# Shaping a minibinder for a Paenibacillus transcriptional regulator

The target is a helix-turn-helix transcriptional regulator from Paenibacillus.

Target sequence: MNTEYDEQPVPMTTMDQVIHSFADHYQLTKRESEIMNLMVVYGYSNKELASHCMISEKTVKNHIEKIRNKVGAGSTRKLLSSFIVHQFTAQ

Starting binder sequence: SLYEKYIRIKRILAEMLAKEEDERVRRMIRLLILMISSIVENPGDTERGVRQARMILDLFLDVMADDPSLRKIGEEIKKEVEEELKQ

Folding the sequences together gives this model.
């Protein structure tokens, strides 16, 4: 991230910047942000998330539930659509 | 082949972006291009990338259909995508 010198027009975005913007807005933890990135970009299932993060599927589901609660999304599909809406309505 | 269809969809979106003057619509198209590119450029798993790109595209279309200011461009994108994926 090239933020220290750059007070000129914000460079058009990377996926890291898109994820960080969403995470900062909803105060997601580092783990929650990683899970969002894996779901959005890599399309990981709960089982794949569990394997990648080296945690149980139950723990994955708990992380996703906490993310949904912070965002106010009643389902994973609504969470992902809220991610999209944030990017172009908040900016 | 399905991967190639998503590459062509990205080109169609870039052409639509080049002609669009509304900054909100430009931002939406630019974000969609960014997400499709990030997903389909994931090396080592083209099938997952294609599946994810389809899901993200469908979510974008739903979001645009629900916003009156984006509905018209969303319908245009939907038509182009459906024609490309039918082949």
């Amino acid at each position: 991230m090239n933020t220290e010198y750059d007070e000129q027009p914000v460079p058009m975005t990377t996926m890291d910047q898109v994820i960080h913007s969403f995470a900062d807005h909803y105060q997601l933890t580092k783990r929650e942000s990683e899970i969002m990135n894996l779901m959005v970009v890599y399309g990981y299932s709960n089982k794949e998330l569990a394997s990648h993060c080296m945690i149980s599927e139950k723990t994955v589901k708990n992380h996703i539930e906490k993310i949904r609660n912070k965002v106010g999304a009643g389902s994973t599909r609504k969470l992902l659509s809220s991610f999209i809406v944030h990017q172009f309505t908040a900016q | 082949s399905l991967y190639e269809k998503y590459i062509r969809i990205k080109r169609i979106l870039a052409e639509m972006l080049a002609k669009e003057e509304d900054e909100r619509v430009r931002r939406m198209i630019r974000l969609l291009i960014l997400m499709i590119s990030s997903i389909v450029e994931n090396p080592g798993d083209t099938e997952r990338g294609v599946r994810q790109a389809r899901m993200i595209l469908d979510l974008f279309l739903d979001v645009m259909a629900d916003d009156p200011s984006l509905r018209k461009i969303g319908e245009e994108i939907k038509k182009e995508v459906e024609e490309e994926l039918k082949q």

Every structure and outcome described here comes from a model's prediction, and none from an experiment.

## The target's C-terminal end

The first step puts R27→K into the template, the best design so far, which for now is the starting binder. R27, on binder helix 2, rests against target F88 and Q91. Which way would binding move?

Probably nowhere: predicted binding stays about level, and the template is kept. K27 still touches F88 and trades Q91 for a hydrogen bond to the target's Q87 backbone. One long, positive side chain seems able to replace another here.

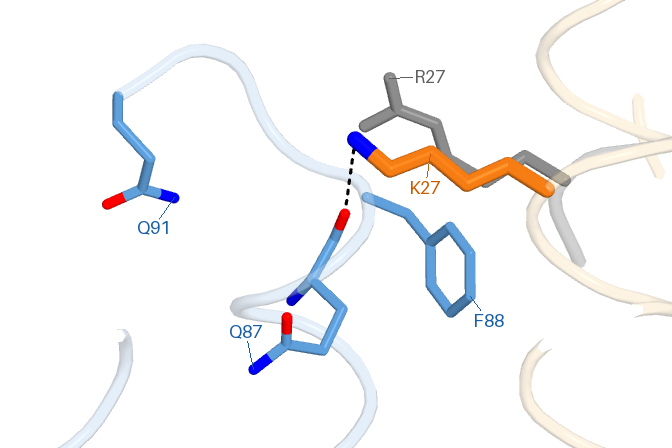
R27→K, with the old side chain gray, the new one orange, and target Q87, F88 and Q91 blue. In every panel, a dashed line is a polar contact in that particular model; the text follows the consensus of the predictions, so the two can differ.

## The face formed by binder helices 2 and 3

On binder helix 3, Q52 hydrogen-bonds to the backbone of target M39 and V40, while M55 touches target L80. How does Q52→P/M55→A look for binding?

Very poor; predicted binding falls sharply. P52 meets target Y42 and G43 without those hydrogen bonds, and A55 has no lasting partner. Proline cannot donate a hydrogen bond and tends to disrupt helices, while alanine has little reach, so either could be responsible.

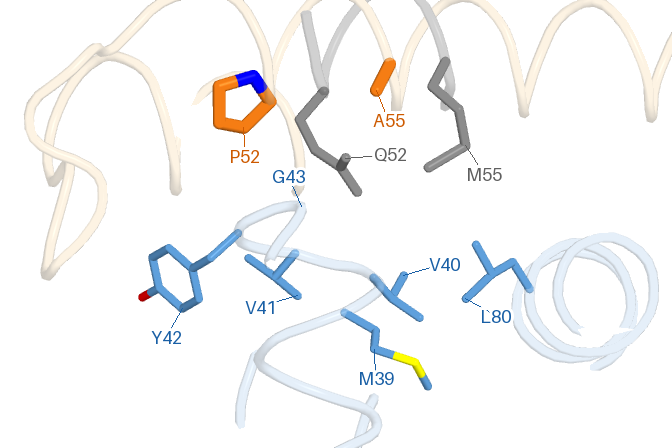
Q52→P/M55→A beside target M39, V40, Y42, G43 and L80.

Binder L31 touches target V18 and Q87, and L34 lies along target T13, T14 and M15. Binder N42 and F60 meet target Y42 and I84, respectively. Suppose you need a binder at least as good as the template: does L31→Y/L34→W/N42→L/F60→Y clear that bar?

No, it is predicted to fall far short. The model cannot place this binder reliably, so no contacts explain the loss. Crowding by the larger rings is one possibility.

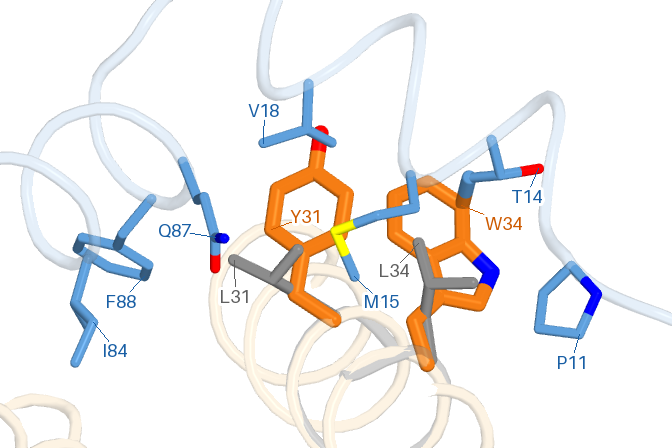
L34→W and L31→Y among target T14, M15, V18, Q87 and F88.

L34→H/D62→Y changes the binder leucine beside target T13 to M15, and the helix 3 aspartate that forms a salt bridge with target R77. What follows for target engagement?

Probably much weaker engagement. H34 holds no steady contact, and Y62 leans on R77 without pairing charges. Binder helix 2 also loses contacts with target F83, V41 and Y42. A more polar residue at 34 and the missing salt bridge may both contribute.

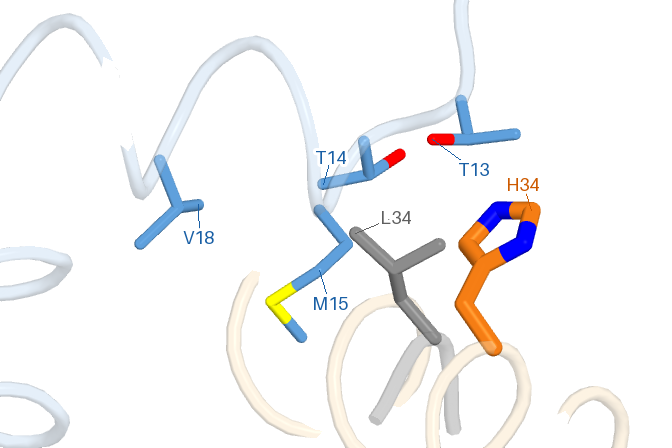
L34→H near target T13, T14, M15 and V18.

V63, on binder helix 3, sits against target I84, V85 and F88. If the template acquires V63→Y, where does binding go?

Most likely it stays flat, so the mutation is not kept. Y63 retains V85 and F88 but leaves I84, while target F88 gains binder L31 as a neighbor and loses binder L70. These exchanges may roughly cancel.

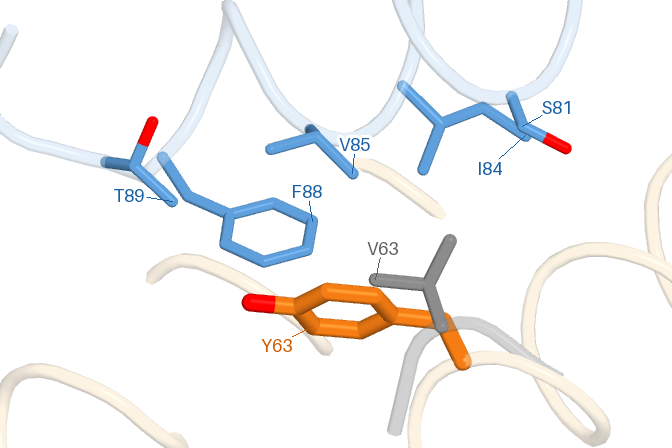
V63→Y alongside target I84, V85 and F88.

Binder L34 touches target T13 to M15, and binder I39, M55 and F60 touch target V41, L80 and I84, respectively. How does L34→I/I39→M/M55→L/F60→I look?

Poor: modelled binding deteriorates. M39 and I60 keep their partners, but I34 reaches only M15 and L55 merely grazes L80. All the replacements are hydrophobic, which suggests that shape and reach matter too, though no single mutation can be blamed.

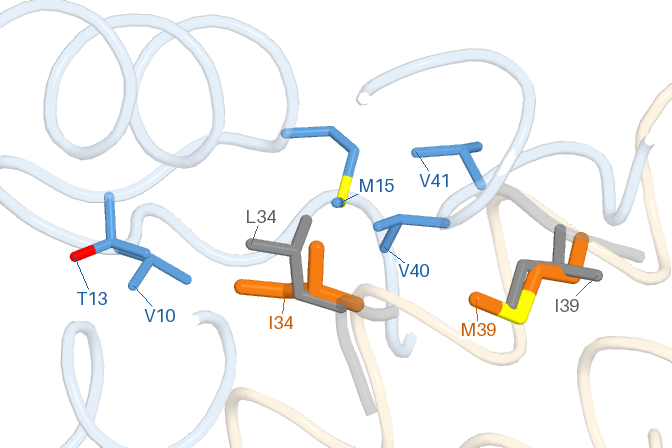
L34→I and I39→M near target T13, M15 and V41, with the old binder laid onto the new pose.

R48, on binder helix 3, lies against target Y42 and Y44 and forms a salt bridge with target E48. Does R48→L at least match the template?

No, it misses by a wide margin in the prediction, and no dependable bound arrangement emerges. This mutation stands alone, so the loss traces to position 48. Leucine probably lacks both the reach to lie along the tyrosines and the charge to pair with the glutamate.

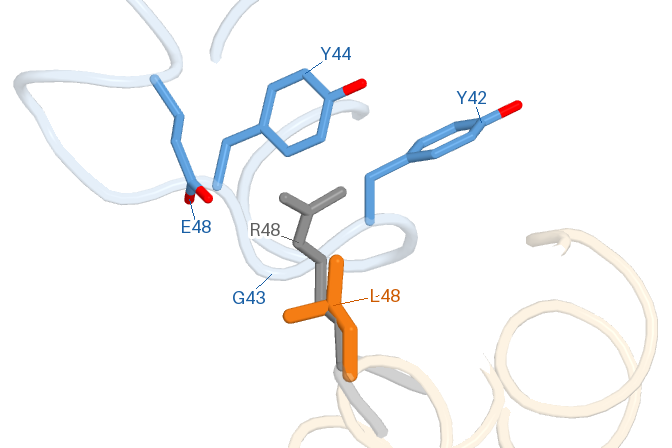
R48→L laid onto the template's pose, with target Y42, Y44 and E48.

Binder M28 touches target F88, and L31 touches target V18 and Q87. On helix 3, Q52 bonds to the target backbone and L59 meets target R77, L80 and I84. What would M28→Q/L31→Q/Q52→L/L59→Y do to engagement?

It probably weakens greatly, and the binder's placement becomes uncertain. The set puts polar groups at largely hydrophobic contacts, removes a hydrogen-bonding amide and adds bulk at 59. Any of these could hurt.

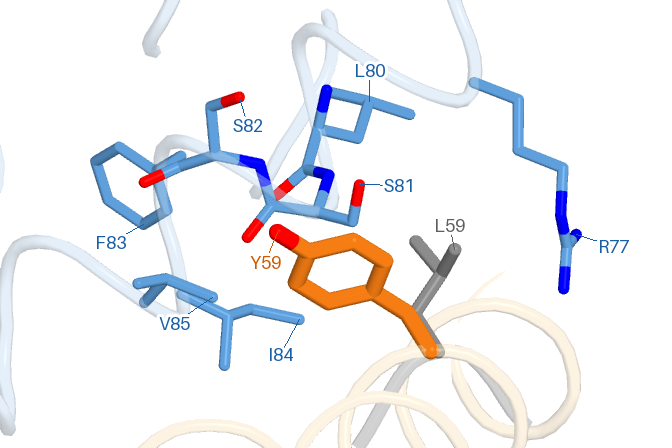
L59→Y laid onto the template's pose, near target R77, L80, S81 and I84.

## The F88 patch and the surface around target V40

Back on binder helix 2, R27 contacts target F88 and Q91. In which direction would R27→L move binding?

Downward, most likely. L27 keeps F88 but loses Q91. Distant contacts slip too, including binder I39 with target V41 and the hydrogen bond from binder Q52 to target M39. Since lysine is tolerated, this position may prefer a long chain with a charged tip.

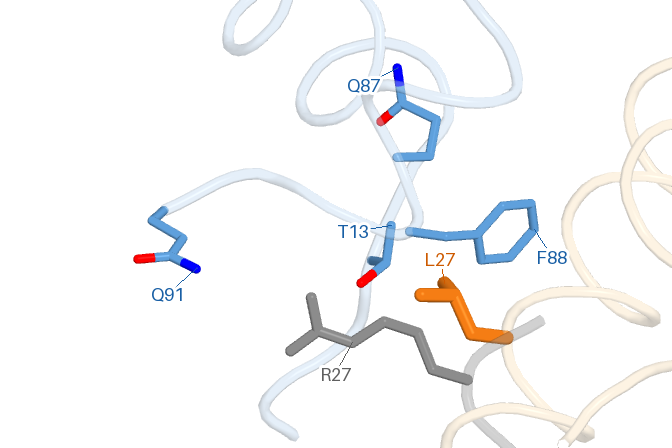
R27→L beside target Q87, F88 and Q91.

Binder M28 and V63 both touch target F88, S38 touches target M15, and R48 pairs with target E48. What is the outlook for M28→I/S38→F/R48→W/V63→W?

Very poor, with a steep drop in predicted binding and no trustworthy pose. Losing the arginine might be enough, given the result of R48→L, but the other mutations cannot be judged separately.

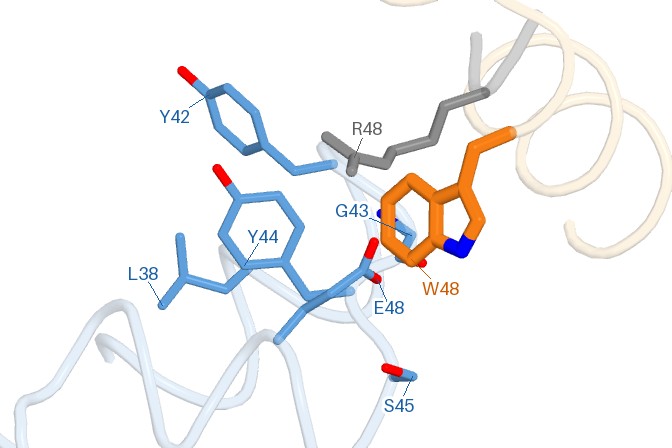
R48→W laid onto the template's pose, among target Y42, G43, Y44 and E48.

Binder N42 meets target Y42, Q52 bonds to target M39 and V40, and M55 and L59 share target L80. Is N42→M/Q52→L/M55→T/L59→F at least as good as the template?

No, its computed binding is far weaker, and the model cannot settle on how it sits. Every variant that replaces Q52 has fared badly, hinting that its hydrogen bonds matter, although each also carries other mutations.

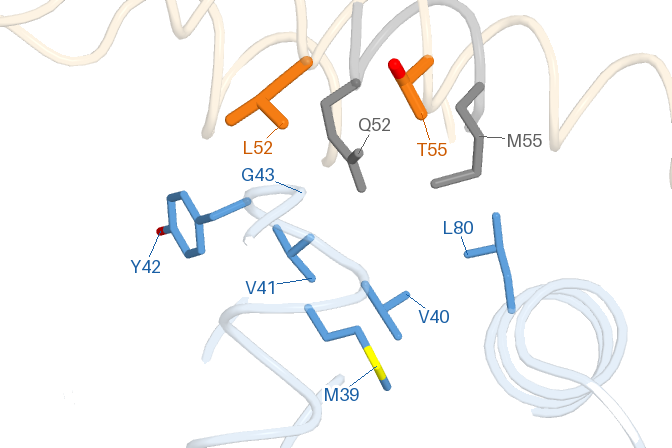
Q52→L and M55→T near target M39, V40 and L80.

Binder L34 lies along target T13 to M15, while E41 and P43, also on helix 2, have no steady target partner. I56, on helix 3, only brushes target V40 and I84. What do you expect of L34→F/E41→K/P43→L/I56→W?

Probably much stronger engagement, and this variant becomes the template. W56 settles against target V40, L80, F83 and I84 and hydrogen-bonds to the V40 backbone. F34 adds target V18, L43 reaches target Y42, and K41 stays out of steady contact. Binder R48 gains a hydrogen bond to the Y42 backbone, while N42 shifts to target V41 and Q52 gives up some packing.

Tryptophan plausibly fills an underused hydrophobic space, with its ring NH available to a backbone carbonyl. Removing a helical proline may also help, but the credit belongs to the whole set.

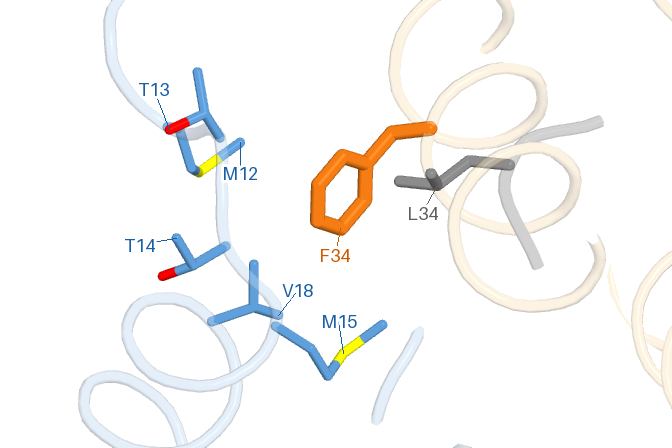
L34→F with target T13, T14, M15 and V18.

## Binder helix 2 and the target's last helix

In the new template, binder R27 touches target F88 and Q91 and hydrogen-bonds to the F88 backbone. Which way would R27→K move binding now?

Upward, most likely, and K27 is carried forward. It keeps both interactions with F88 and lets go of Q91, while binder L59 gains contact with target S81 and I84. The shorter side chain may let the binder seat a little differently. The same mutation was neutral earlier, so its value appears to depend on the surrounding design.

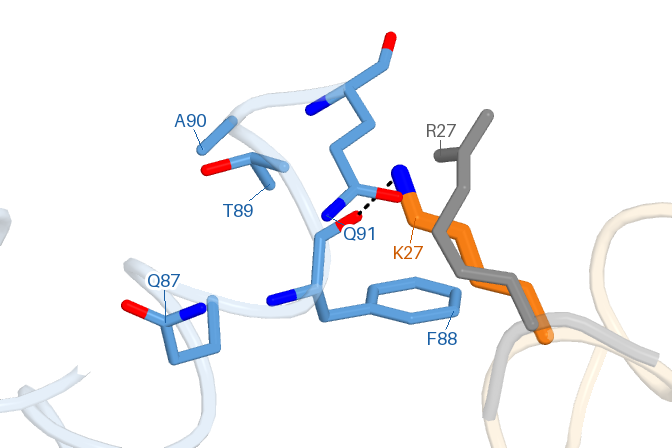
R27→K near target Q87, F88, A90 and Q91.

Next door, binder M28 now touches both I84 and F88 of the target. How does M28→A look?

Very poor; predicted binding drops heavily. A28 still meets F88 but no longer reaches I84, and binder R24 loses its contact with F88. A lone methyl group probably leaves a gap that methionine fills.

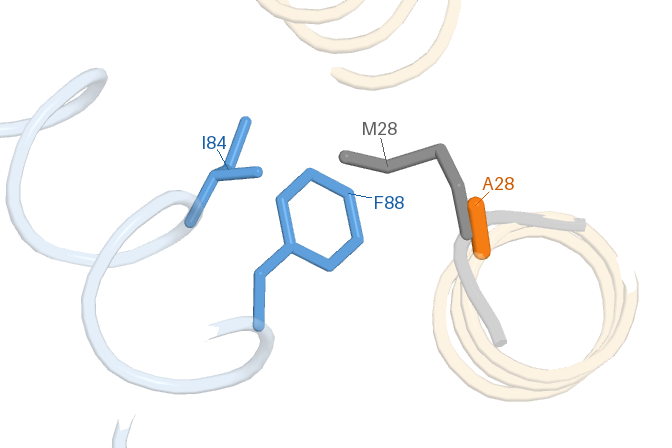
M28→A facing target I84 and F88.

Binder L31 rests against target Q87 and F88, and N42, farther along helix 2, touches target V41. Does L31→I/N42→L clear the template's bar?

Yes, it is predicted to surpass it, and both mutations join the template. I31 and L42 keep the same partners, while binder L43 gains target V41. Leucine may suit that valine better than polar asparagine does, but its effect cannot be separated from that of I31. N42→L also appeared in a set that fared badly, so a group's result need not apply to each member.

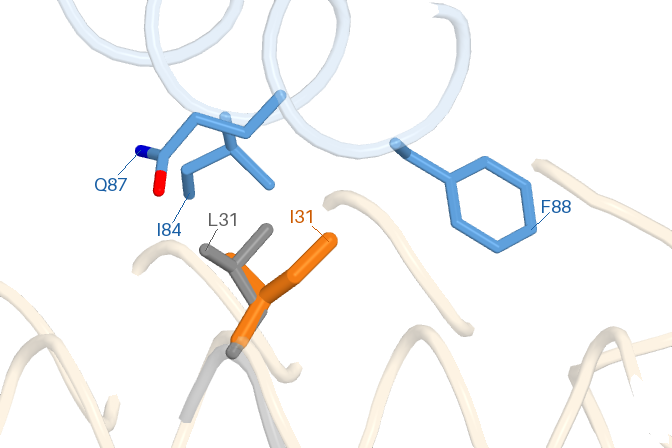
L31→I beside target I84, Q87 and F88.

Binder M28 still spans target I84 and F88. What would M28→Y mean for engagement?

Probably weaker engagement, so methionine stays. Y28 touches F88 but not I84. Binder K27 gains target Q91 but loses a hydrogen bond to the target's A90 backbone, and binder L70 parts from F88. Both alanine and tyrosine give up I84, suggesting that this site needs flexible reach more than bulk.

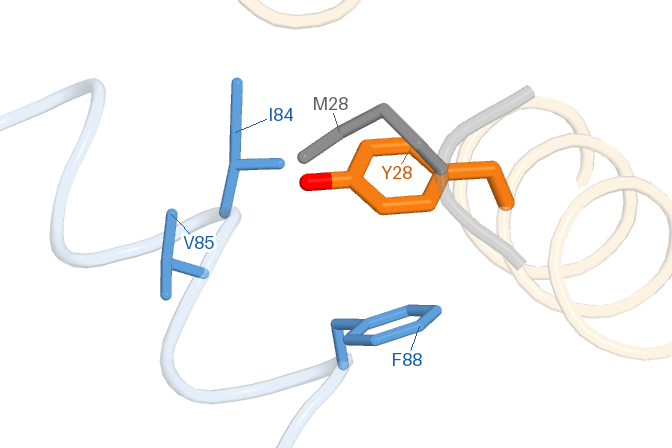
M28→Y near target I84, V85 and F88.

## The whole interface

The best design overall carries R27→K/L31→I/L34→F/E41→K/N42→L/P43→L/I56→W and is predicted to bind far better than the starting binder.

Final binder sequence: SLYEKYIRIKRILAEMLAKEEDERVRKMIRILIFMISSIVKLLGDTERGVRQARMWLDLFLDVMADDPSLRKIGEEIKKEVEEELKQ

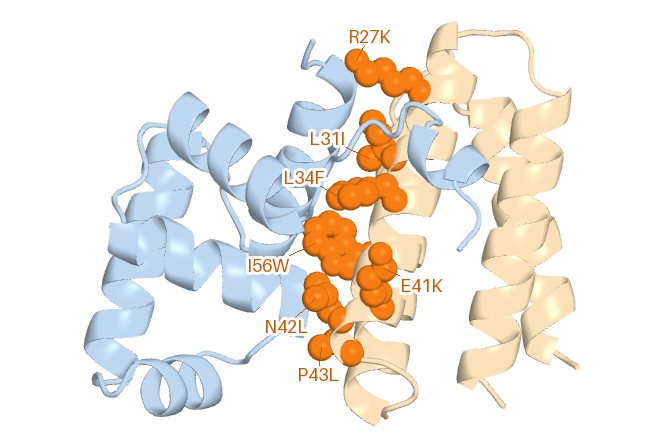
The final complex, with the target pale blue, the binder pale orange and side chains that differ from the start as orange spheres.

The predictions favor a closely fitted hydrophobic face. Binder W56 sits against target V40, L80, F83 and I84, supported by M35, M55, L59 and F60. Binder F34 covers target T13, T14 and V18, and leucines at 42 and 43 cover the patch at target V41 and Y42. The new residues here arrived in groups, so their individual worth is uncertain.

Around target F88, the predictions favor flexible methionine at binder position 28, an aliphatic residue at 31 and a long, positive side chain at 27, preferably lysine in the later design. They also favor keeping the binder's polar anchors: most clearly R48 for target Y42, Y44 and E48, and, on less direct evidence, Q52 for the target backbone and D62 for target R77.

By the same predictions, avoid leucine at binder positions 27 and 48, and alanine or tyrosine at 28. Be wary of proline within helix 3 and of polar residues on hydrophobic contacts. Added bulk looks most promising where the existing side chain falls short of the target and the polar anchors stay in place.